# Mutating a nanobody against a bacterial thioredoxin family protein

Target, a bacterial thioredoxin family protein or one domain of it: MNKNKLRIELLLASPPTGKCQKLLNMVESIKDEVDRDVKLDVYFAGSSNTKTPSEGYKKAVRSKRIRIPASFVNGEKFSEKKIPKKEDFINKISQY

Starting nanobody: EVQLVESGGGLVQAGGSLRLSCVASGIDISNRLMAWYRQPPGNERDWVATIYQDNAIYADSVKGRFTVSRDNAKNTLYLQMNSLEPEDTATYYCWDFPNGIWGQGTLVTVSS

The predicted pose of the binder on its target:
């Protein structure tokens, strides 16, 4: 296993909102800045996924209470509805 | 400076097909959230389709008839429109979500 690997999953509205744009842009910027092997998967609410979501993502979505947009780091929900600060996202990533 | 230029609109009979193009400059569309919207005459703009990488979503009214795609080498977004109906008559716009920028639009007229 490569402990330098990181998976980020985003759940965006369908159609995406301005908050969705802000979150996606932030995560793309982080992906370019961190010295990590980042896999970014983007899902749209109510749509079929072409990729296998993490178990944590599946649990959160099954509850039907998740607020959009949402982010997951290595299958753990990190944010929903509110867009986190970039530095907080980076700090969360450093815990893995 | 970001620019989006739509083309490929025209007059087509119901049941026909048309492919719209949106050529982008100032951005690389391959890793961007892009969309198609349309504005029927005398109405507000309606969402048509959104694409991020190889993931695309569509308005219910166009599912199964319209396909969004892109050619990264040409920095161009496409909208393939099949089985066109008079209700598809509109000016079609390409949209770059990150910058909130519209193109100039391209007019599609579907006659019965």
């Amino acid at each position: 296993m490569n402990k330098n690997k990181l998976r980020i999953e985003l759940l965006l509205a369908s159609p995406p909102t301005g908050k969705c744009q802000k979150l996606l842009n932030m995560v793309e910027s982080i992906k370019d800045e961190v010295d990590r092997d980042v896999k970014l998967d983007v899902y749209f609410a109510g749509s079929s996924n072409t990729k296998t979501p993490s178990e944590g993502y599946k649990k959160a979505v099954r509850s039907k209470r998740i607020r959009i947009p949402a982010s997951f780091v290595n299958g753990e929900k990190f944010s929903e509805k509110k867009i986190p600060k970039k530095e907080d996202f980076i700090n969360k990533i450093s815990q893995y | 400076e970001v620019q989006l230029v739509e083309s490929g609109g025209g007059l087509v009979q119901a049941g026909g097909s048309l492919r719209l193009s949106c050529v982008a400059s100032g951005i690389d569309i391959s890793n961007r959230l892009m969309a198609w919207y349309r504005q029927p005459p005398g109405n507000e703009r309606d969402w048509v389709a959104t694409i991020y990488q190889d993931n695309a979503i569509y308005a219910d009214s166009v599912k199964g008839r319209f396909t969004v795609s892109r050619d990264n080498a040409k920095n161009t977004l496409y909208l393939q429109m099949n089985s066109l109906e008079p209700e598809d008559t509109a000016t079609y716009y390409c949209w770059d979500f990150p910058n909130g920028i519209w193109g100039q639009g391209t007019l599609v007229t579907v006659s019965s």

The site combined helical residues of the target (Gln21, Leu24, Asn25, Glu28), hydrophobic strand residues (Val42, Phe44) and a loop (Ser14, Pro15, Pro16). Residues are numbered sequentially along each chain, without an antibody numbering scheme. All structures and binding outcomes here were computed, and none was measured.

In the starting nanobody, Leu33 of CDR1 lay against the target's Pro16, Leu24 and Phe44, and framework Trp47 against Pro15. CDR2 contributed Thr50, Tyr52, Asn55 and Ile57, while Phe97 and Pro98 of CDR3 reached the helix. Each variant was made from, and compared with, the working design, meaning the best so far.

## Thr50Ser and Asn55Trp

Together, these CDR2 mutations were predicted to weaken binding. The binder's Thr50 had rested on the target's Pro16, and Asn55 had touched Phe44 while hydrogen bonding to the backbone of Val42. The variant could not be placed reliably. Losing a methyl group or replacing a small amide with a bulky ring might each have been responsible.

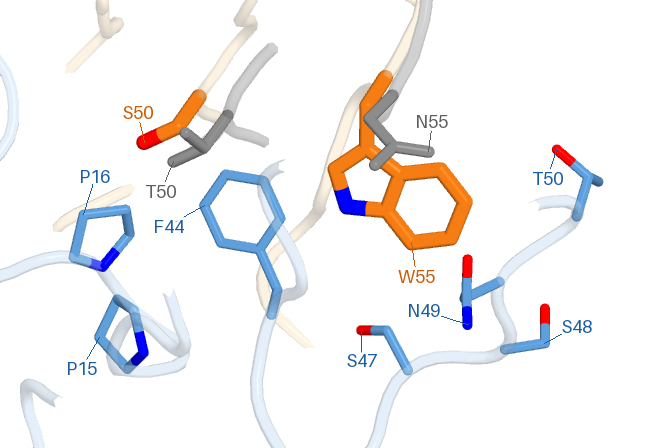
Thr50Ser and Asn55Trp near the target's Pro16 and Phe44, with old side chains gray, new ones orange and target residues blue. Throughout, dashed lines are the polar contacts of just the one model drawn; only those that persist from model to model count as bonds in the text.

## Tyr52Gln and Phe97Met

This variant was expected to be a much weaker binder. Tyr52 had packed against the target's Leu24 and Val42 and hydrogen bonded to Glu28, while Phe97 had covered Pro16 and Gln21. With both rings gone, no dependable binding arrangement emerged. Glutamine can form hydrogen bonds, but probably could not replace tyrosine's broad packing surface.

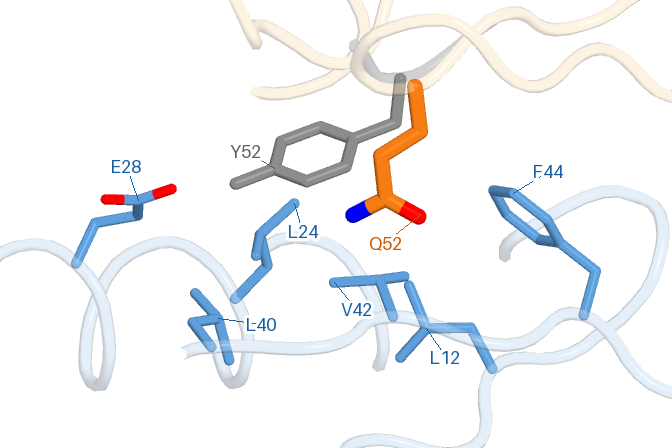
Tyr52Gln, overlaid on the earlier design's pose, near the target's Leu24, Glu28 and Val42.

## Asn31Gly

Predicted binding was essentially unchanged by Asn31Gly. This CDR1 asparagine had only grazed the target's Glu28, and glycine made no persistent contact, suggesting that the side chain contributed little.

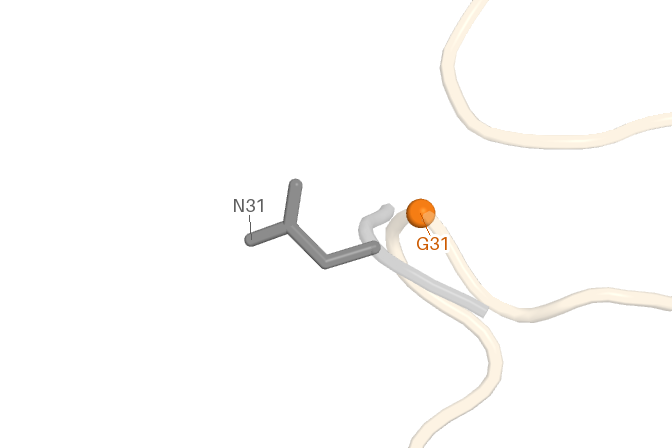
Asn31Gly, with no target residue close enough to be drawn.

## Tyr52Met, Asn55Gln and Ile57Gln

These CDR2 mutations were predicted to diminish binding sharply, and the variant's position on the target was uncertain. Besides altering the contacts of Tyr52 and Asn55, they put a polar side chain where Ile57 had packed against the target's Ser14 and Phe44. Methionine also lacked a hydroxyl for Glu28. The individual costs could not be separated.

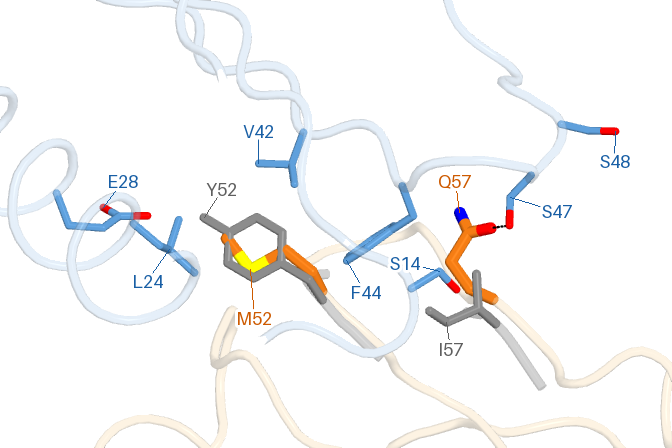
Tyr52Met and Ile57Gln near the target's Ser14, Leu24, Glu28, Val42 and Phe44.

## Asn31Thr

Asn31Thr was predicted to leave binding about the same. Threonine brushed the target's Glu28 as lightly as asparagine had, again consistent with a peripheral position. The starting nanobody remained the working design.

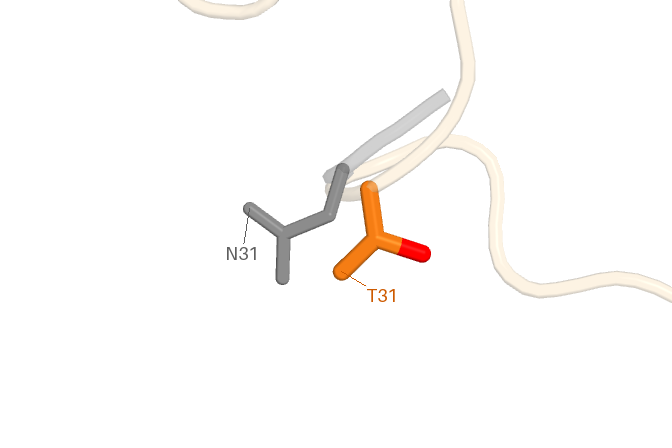
Asn31Thr, with the old binder overlaid on the new pose and no target residue near enough to show.

## Leu33Met, Asn55Gln and Gly100Lys

This combination was predicted to boost binding and became the working design. Met33 retained leucine's contacts with the target's Pro16, Leu24 and Phe44. Gln55 preserved the hydrogen bond to the Val42 backbone, although it no longer packed against Phe44 in this model. Position 100 in CDR3 had no lasting target contact as either residue, and a hydrogen bond from the binder's Phe97 backbone to Gln21 disappeared.

These contacts did not explain the gain. They did show that Gln55 could be accommodated, pointing suspicion toward Tyr52Met and Ile57Gln in the earlier loss.

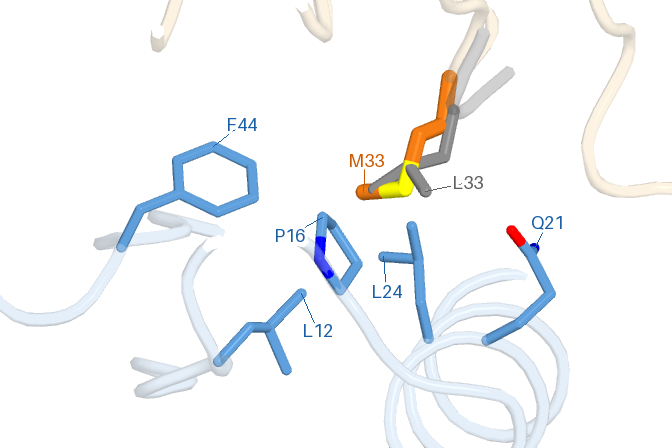
Leu33Met among the target's Leu12, Pro16, Gln21, Leu24 and Phe44.

## Met33Asn and Gln55Met

Binding was predicted to weaken greatly with this pair, and no reliable complex was obtained. A polar amide replaced Met33 against the target's hydrophobic Pro16, Leu24 and Phe44, while the amide that had bonded to the Val42 backbone gave way to methionine. Both positions plausibly received the opposite of the chemistry they needed.

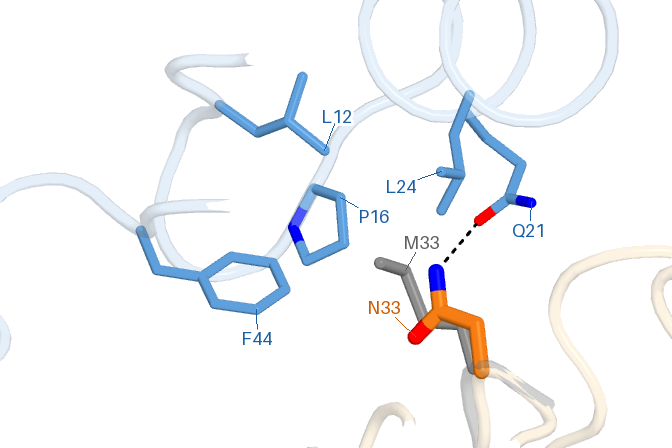
Met33Asn near the target's Pro16, Leu24 and Phe44.

## Tyr52Ile

On its own, Tyr52Ile was predicted to diminish binding severely. In the working design, tyrosine had contacted the target's Leu24, Val42 and Phe44 and hydrogen bonded to Glu28; with isoleucine, the binder had no well-defined placement. This single mutation suggested that hydrophobicity was insufficient here, and that the ring's reach, its hydroxyl or both mattered.

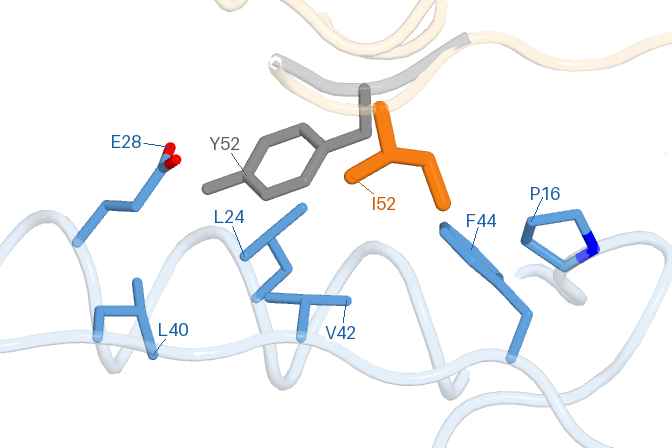
Tyr52Ile, superimposed on the earlier design's pose, near the target's Leu24, Glu28, Val42 and Phe44.

## Met33Trp, Asp54Tyr and Gln55Tyr

A far weaker binder was expected from these aromatic substitutions. Met33 had fitted against the target's Pro16, Leu24 and Phe44, Asp54 had skimmed the target's Thr50, and Gln55 had bonded to the Val42 backbone. The new contacts could not be established, but the large rings may have crowded the interface.

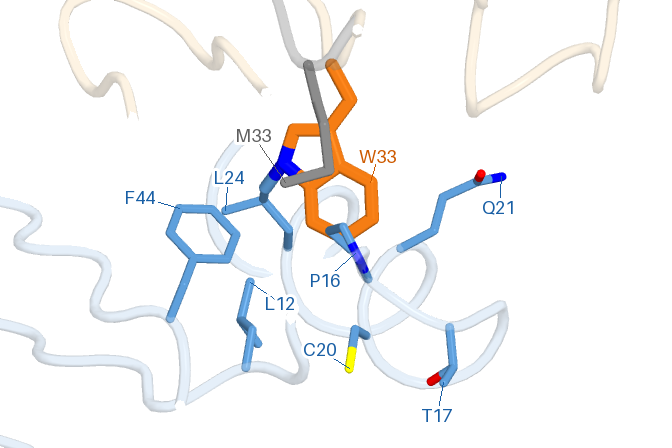
Met33Trp beside the target's Pro16, Cys20, Leu24 and Phe44.

## Tyr52Lys and Phe97Ala

These mutations were predicted to weaken binding drastically, leaving the binding geometry unresolved. Lysine might in principle pair with the target's Glu28, but it offered no ring for Leu24, Val42 and Phe44. Alanine simultaneously removed the ring that had lain on Pro16 and Gln21, so this variant alone could not assign the loss.

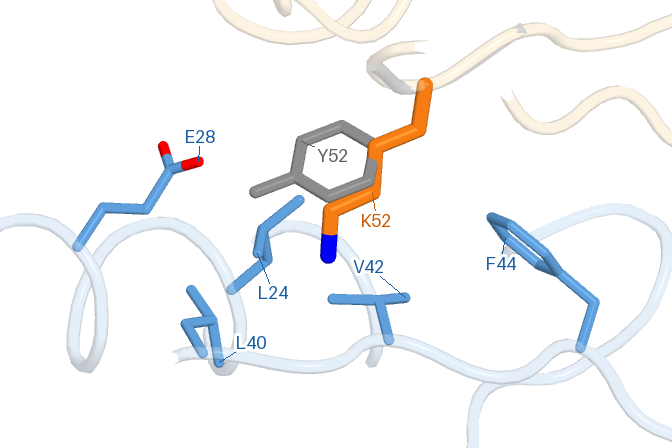
Tyr52Lys, laid onto the earlier design's pose, near the target's Leu24, Glu28 and Val42.

## Gln53Arg and Phe97Ala

This pair was predicted to strengthen binding, and both mutations were carried forward. Gln53 in CDR2 had made only glancing contact with the target's Leu40 and Lys51, whereas Arg53 hydrogen bonded to the Leu40 backbone. Ala97 still touched Gln21 but gave up Pro16.

Arginine's length and hydrogen bond donors offered a plausible explanation, although neither mutation was tested alone. The Phe97 ring was evidently dispensable in this setting, which made Tyr52Lys the likelier cause of the preceding loss.

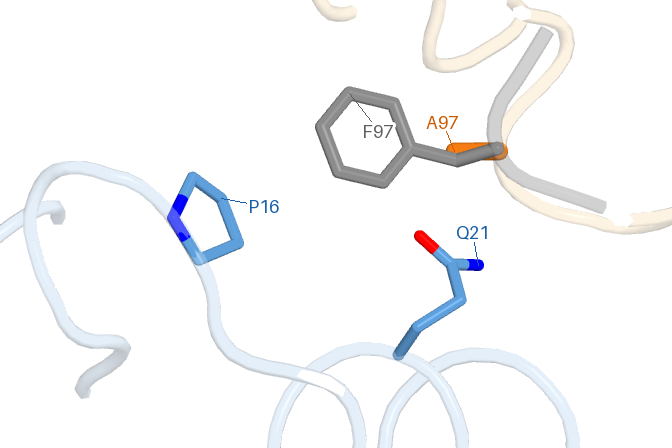
Phe97Ala beside the target's Pro16 and Gln21.

## Met33Val, Gln55Leu and Ile57Leu

The resulting variant was expected to be a much weaker binder. All three original residues had touched the target's Phe44 in the working design, with Met33 also reaching Pro16 and Ile57 reaching Ser14. No trustworthy pose remained. Valine may have been too short, leucine at 57 differently shaped, and leucine at 55 could not supply a side-chain hydrogen bond to Val42.

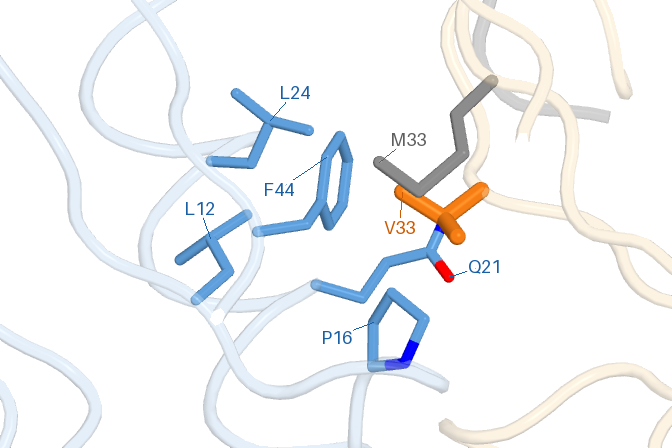
Met33Val near the target's Pro16, Leu24 and Phe44.

## Tyr52Ser and Arg53Tyr

A steep drop in binding was predicted for these neighboring mutations, with no settled placement on the target. Serine kept a hydroxyl but was probably too short to reach the target's Glu28 or cover Leu24, Val42 and Phe44. Tyrosine at 53 also displaced the arginine that had bonded to the Leu40 backbone.

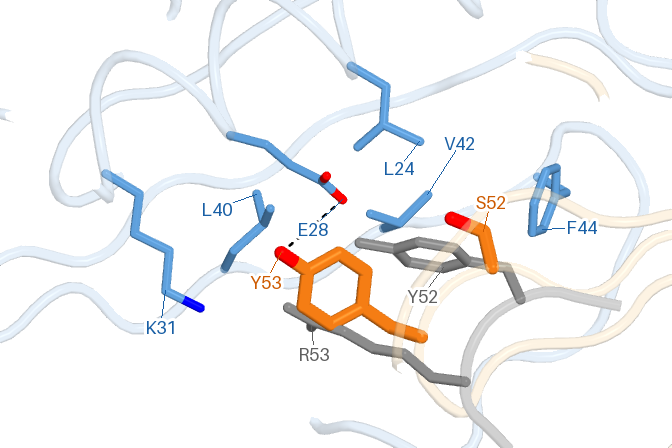
Tyr52Ser and Arg53Tyr near the target's Leu24, Glu28, Leu40 and Val42.

## Arg53Tyr, Ile57Trp and Ala97Leu

This set was predicted to diminish binding greatly. It removed the arginine bonded to the target's Leu40 and enlarged the residues facing Ser14 and Phe44 (position 57) and Gln21 (position 97). Without a reliable model of the complex, the cause remained uncertain. Since position 97 had previously held phenylalanine, leucine's size seemed a less likely problem than the CDR2 changes.

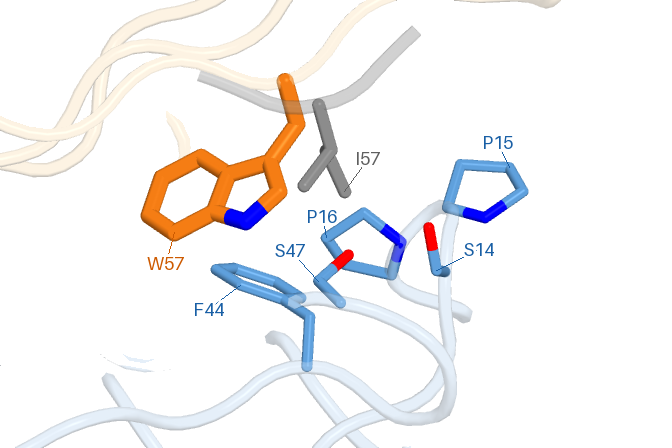
Ile57Trp near the target's Ser14, Pro15, Pro16 and Phe44.

## Ala56Thr

Ala56Thr was predicted to boost binding and joined the working design. Neither residue made sustained contact with the target, so the contacts gave no explanation. Threonine may have influenced the shape of CDR2 between Gln55 and Ile57.

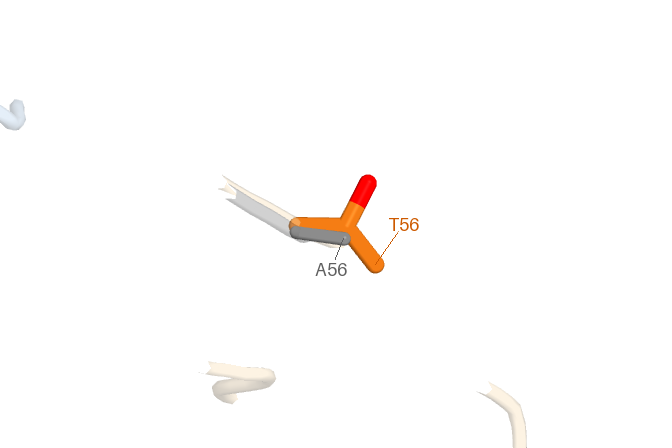
Ala56Thr, with no target residue lying close enough to appear.

## Pro98Arg

Pro98Arg was predicted to weaken binding and was not kept. In the working design, this CDR3 proline had only lightly touched the target's Gln21 and Asn25. Arginine packed against Asn25, but the binder's Arg53 now lay close to the target's Lys31, also positively charged. That repulsion, or the loss of proline's rigidity, may have outweighed the closer contact.

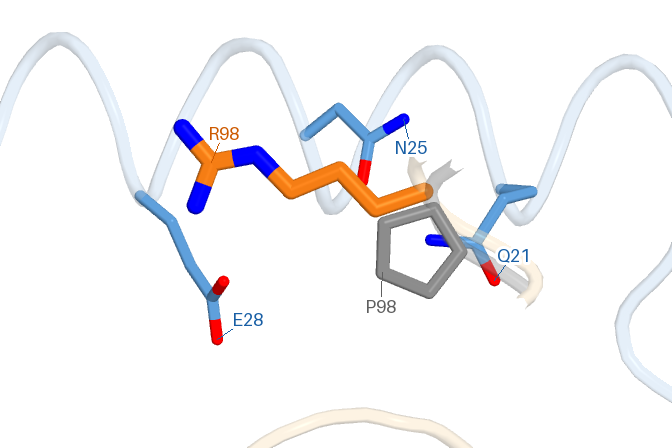
Pro98Arg beside the target's Gln21, Asn25 and Glu28.

## The resulting design

The best design carried Leu33Met, Gln53Arg, Asn55Gln, Ala56Thr, Phe97Ala and Gly100Lys. It was expected to be a far stronger binder than the starting nanobody, and its interface was modelled with confidence.

Final sequence: EVQLVESGGGLVQAGGSLRLSCVASGIDISNRMMAWYRQPPGNERDWVATIYRDQTIYADSVKGRFTVSRDNAKNTLYLQMNSLEPEDTATYYCWDAPNKIWGQGTLVTVSS

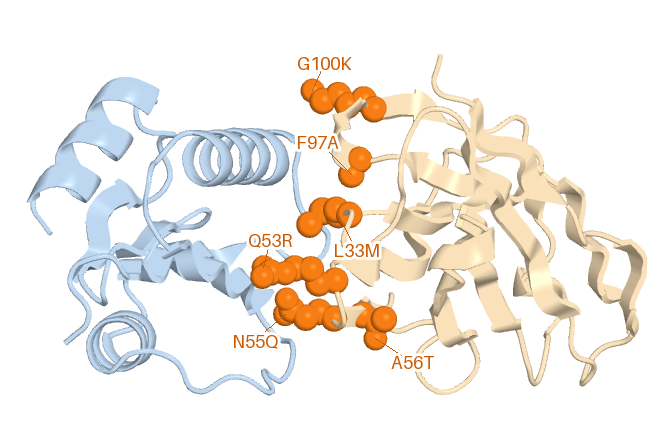
The final complex, with the target pale blue, the binder pale orange and side chains that differ from the start as orange spheres.

## What this target wants from a binder

The predictions favored hydrophobic packing combined with well-placed hydrogen bonds. The binder's Tyr52 supplied both, covering the target's Leu24 and Val42 while bonding to Glu28. Every variant that replaced it was predicted to bind far more weakly.

Around the target's Phe44, the models favored a medium-sized hydrophobic residue at binder position 33 (methionine or leucine) and isoleucine at 57, with Trp47 resting on the target's Pro15 throughout the starting and final models. Arginine at 53 and glutamine or asparagine at 55 suited the exposed backbone of the target's Leu40 and Val42. Alanine sufficed at 97, threonine was preferred to alanine at 56, and position 31 tolerated both substitutions tried.

The predictions argued against losing Tyr52 or putting arginine at 98. They also disfavored polar, shorter or much bulkier residues at 33, replacements for Ile57, and hydrophobic or aromatic residues at 53 and 55, although that evidence came only from combined mutations.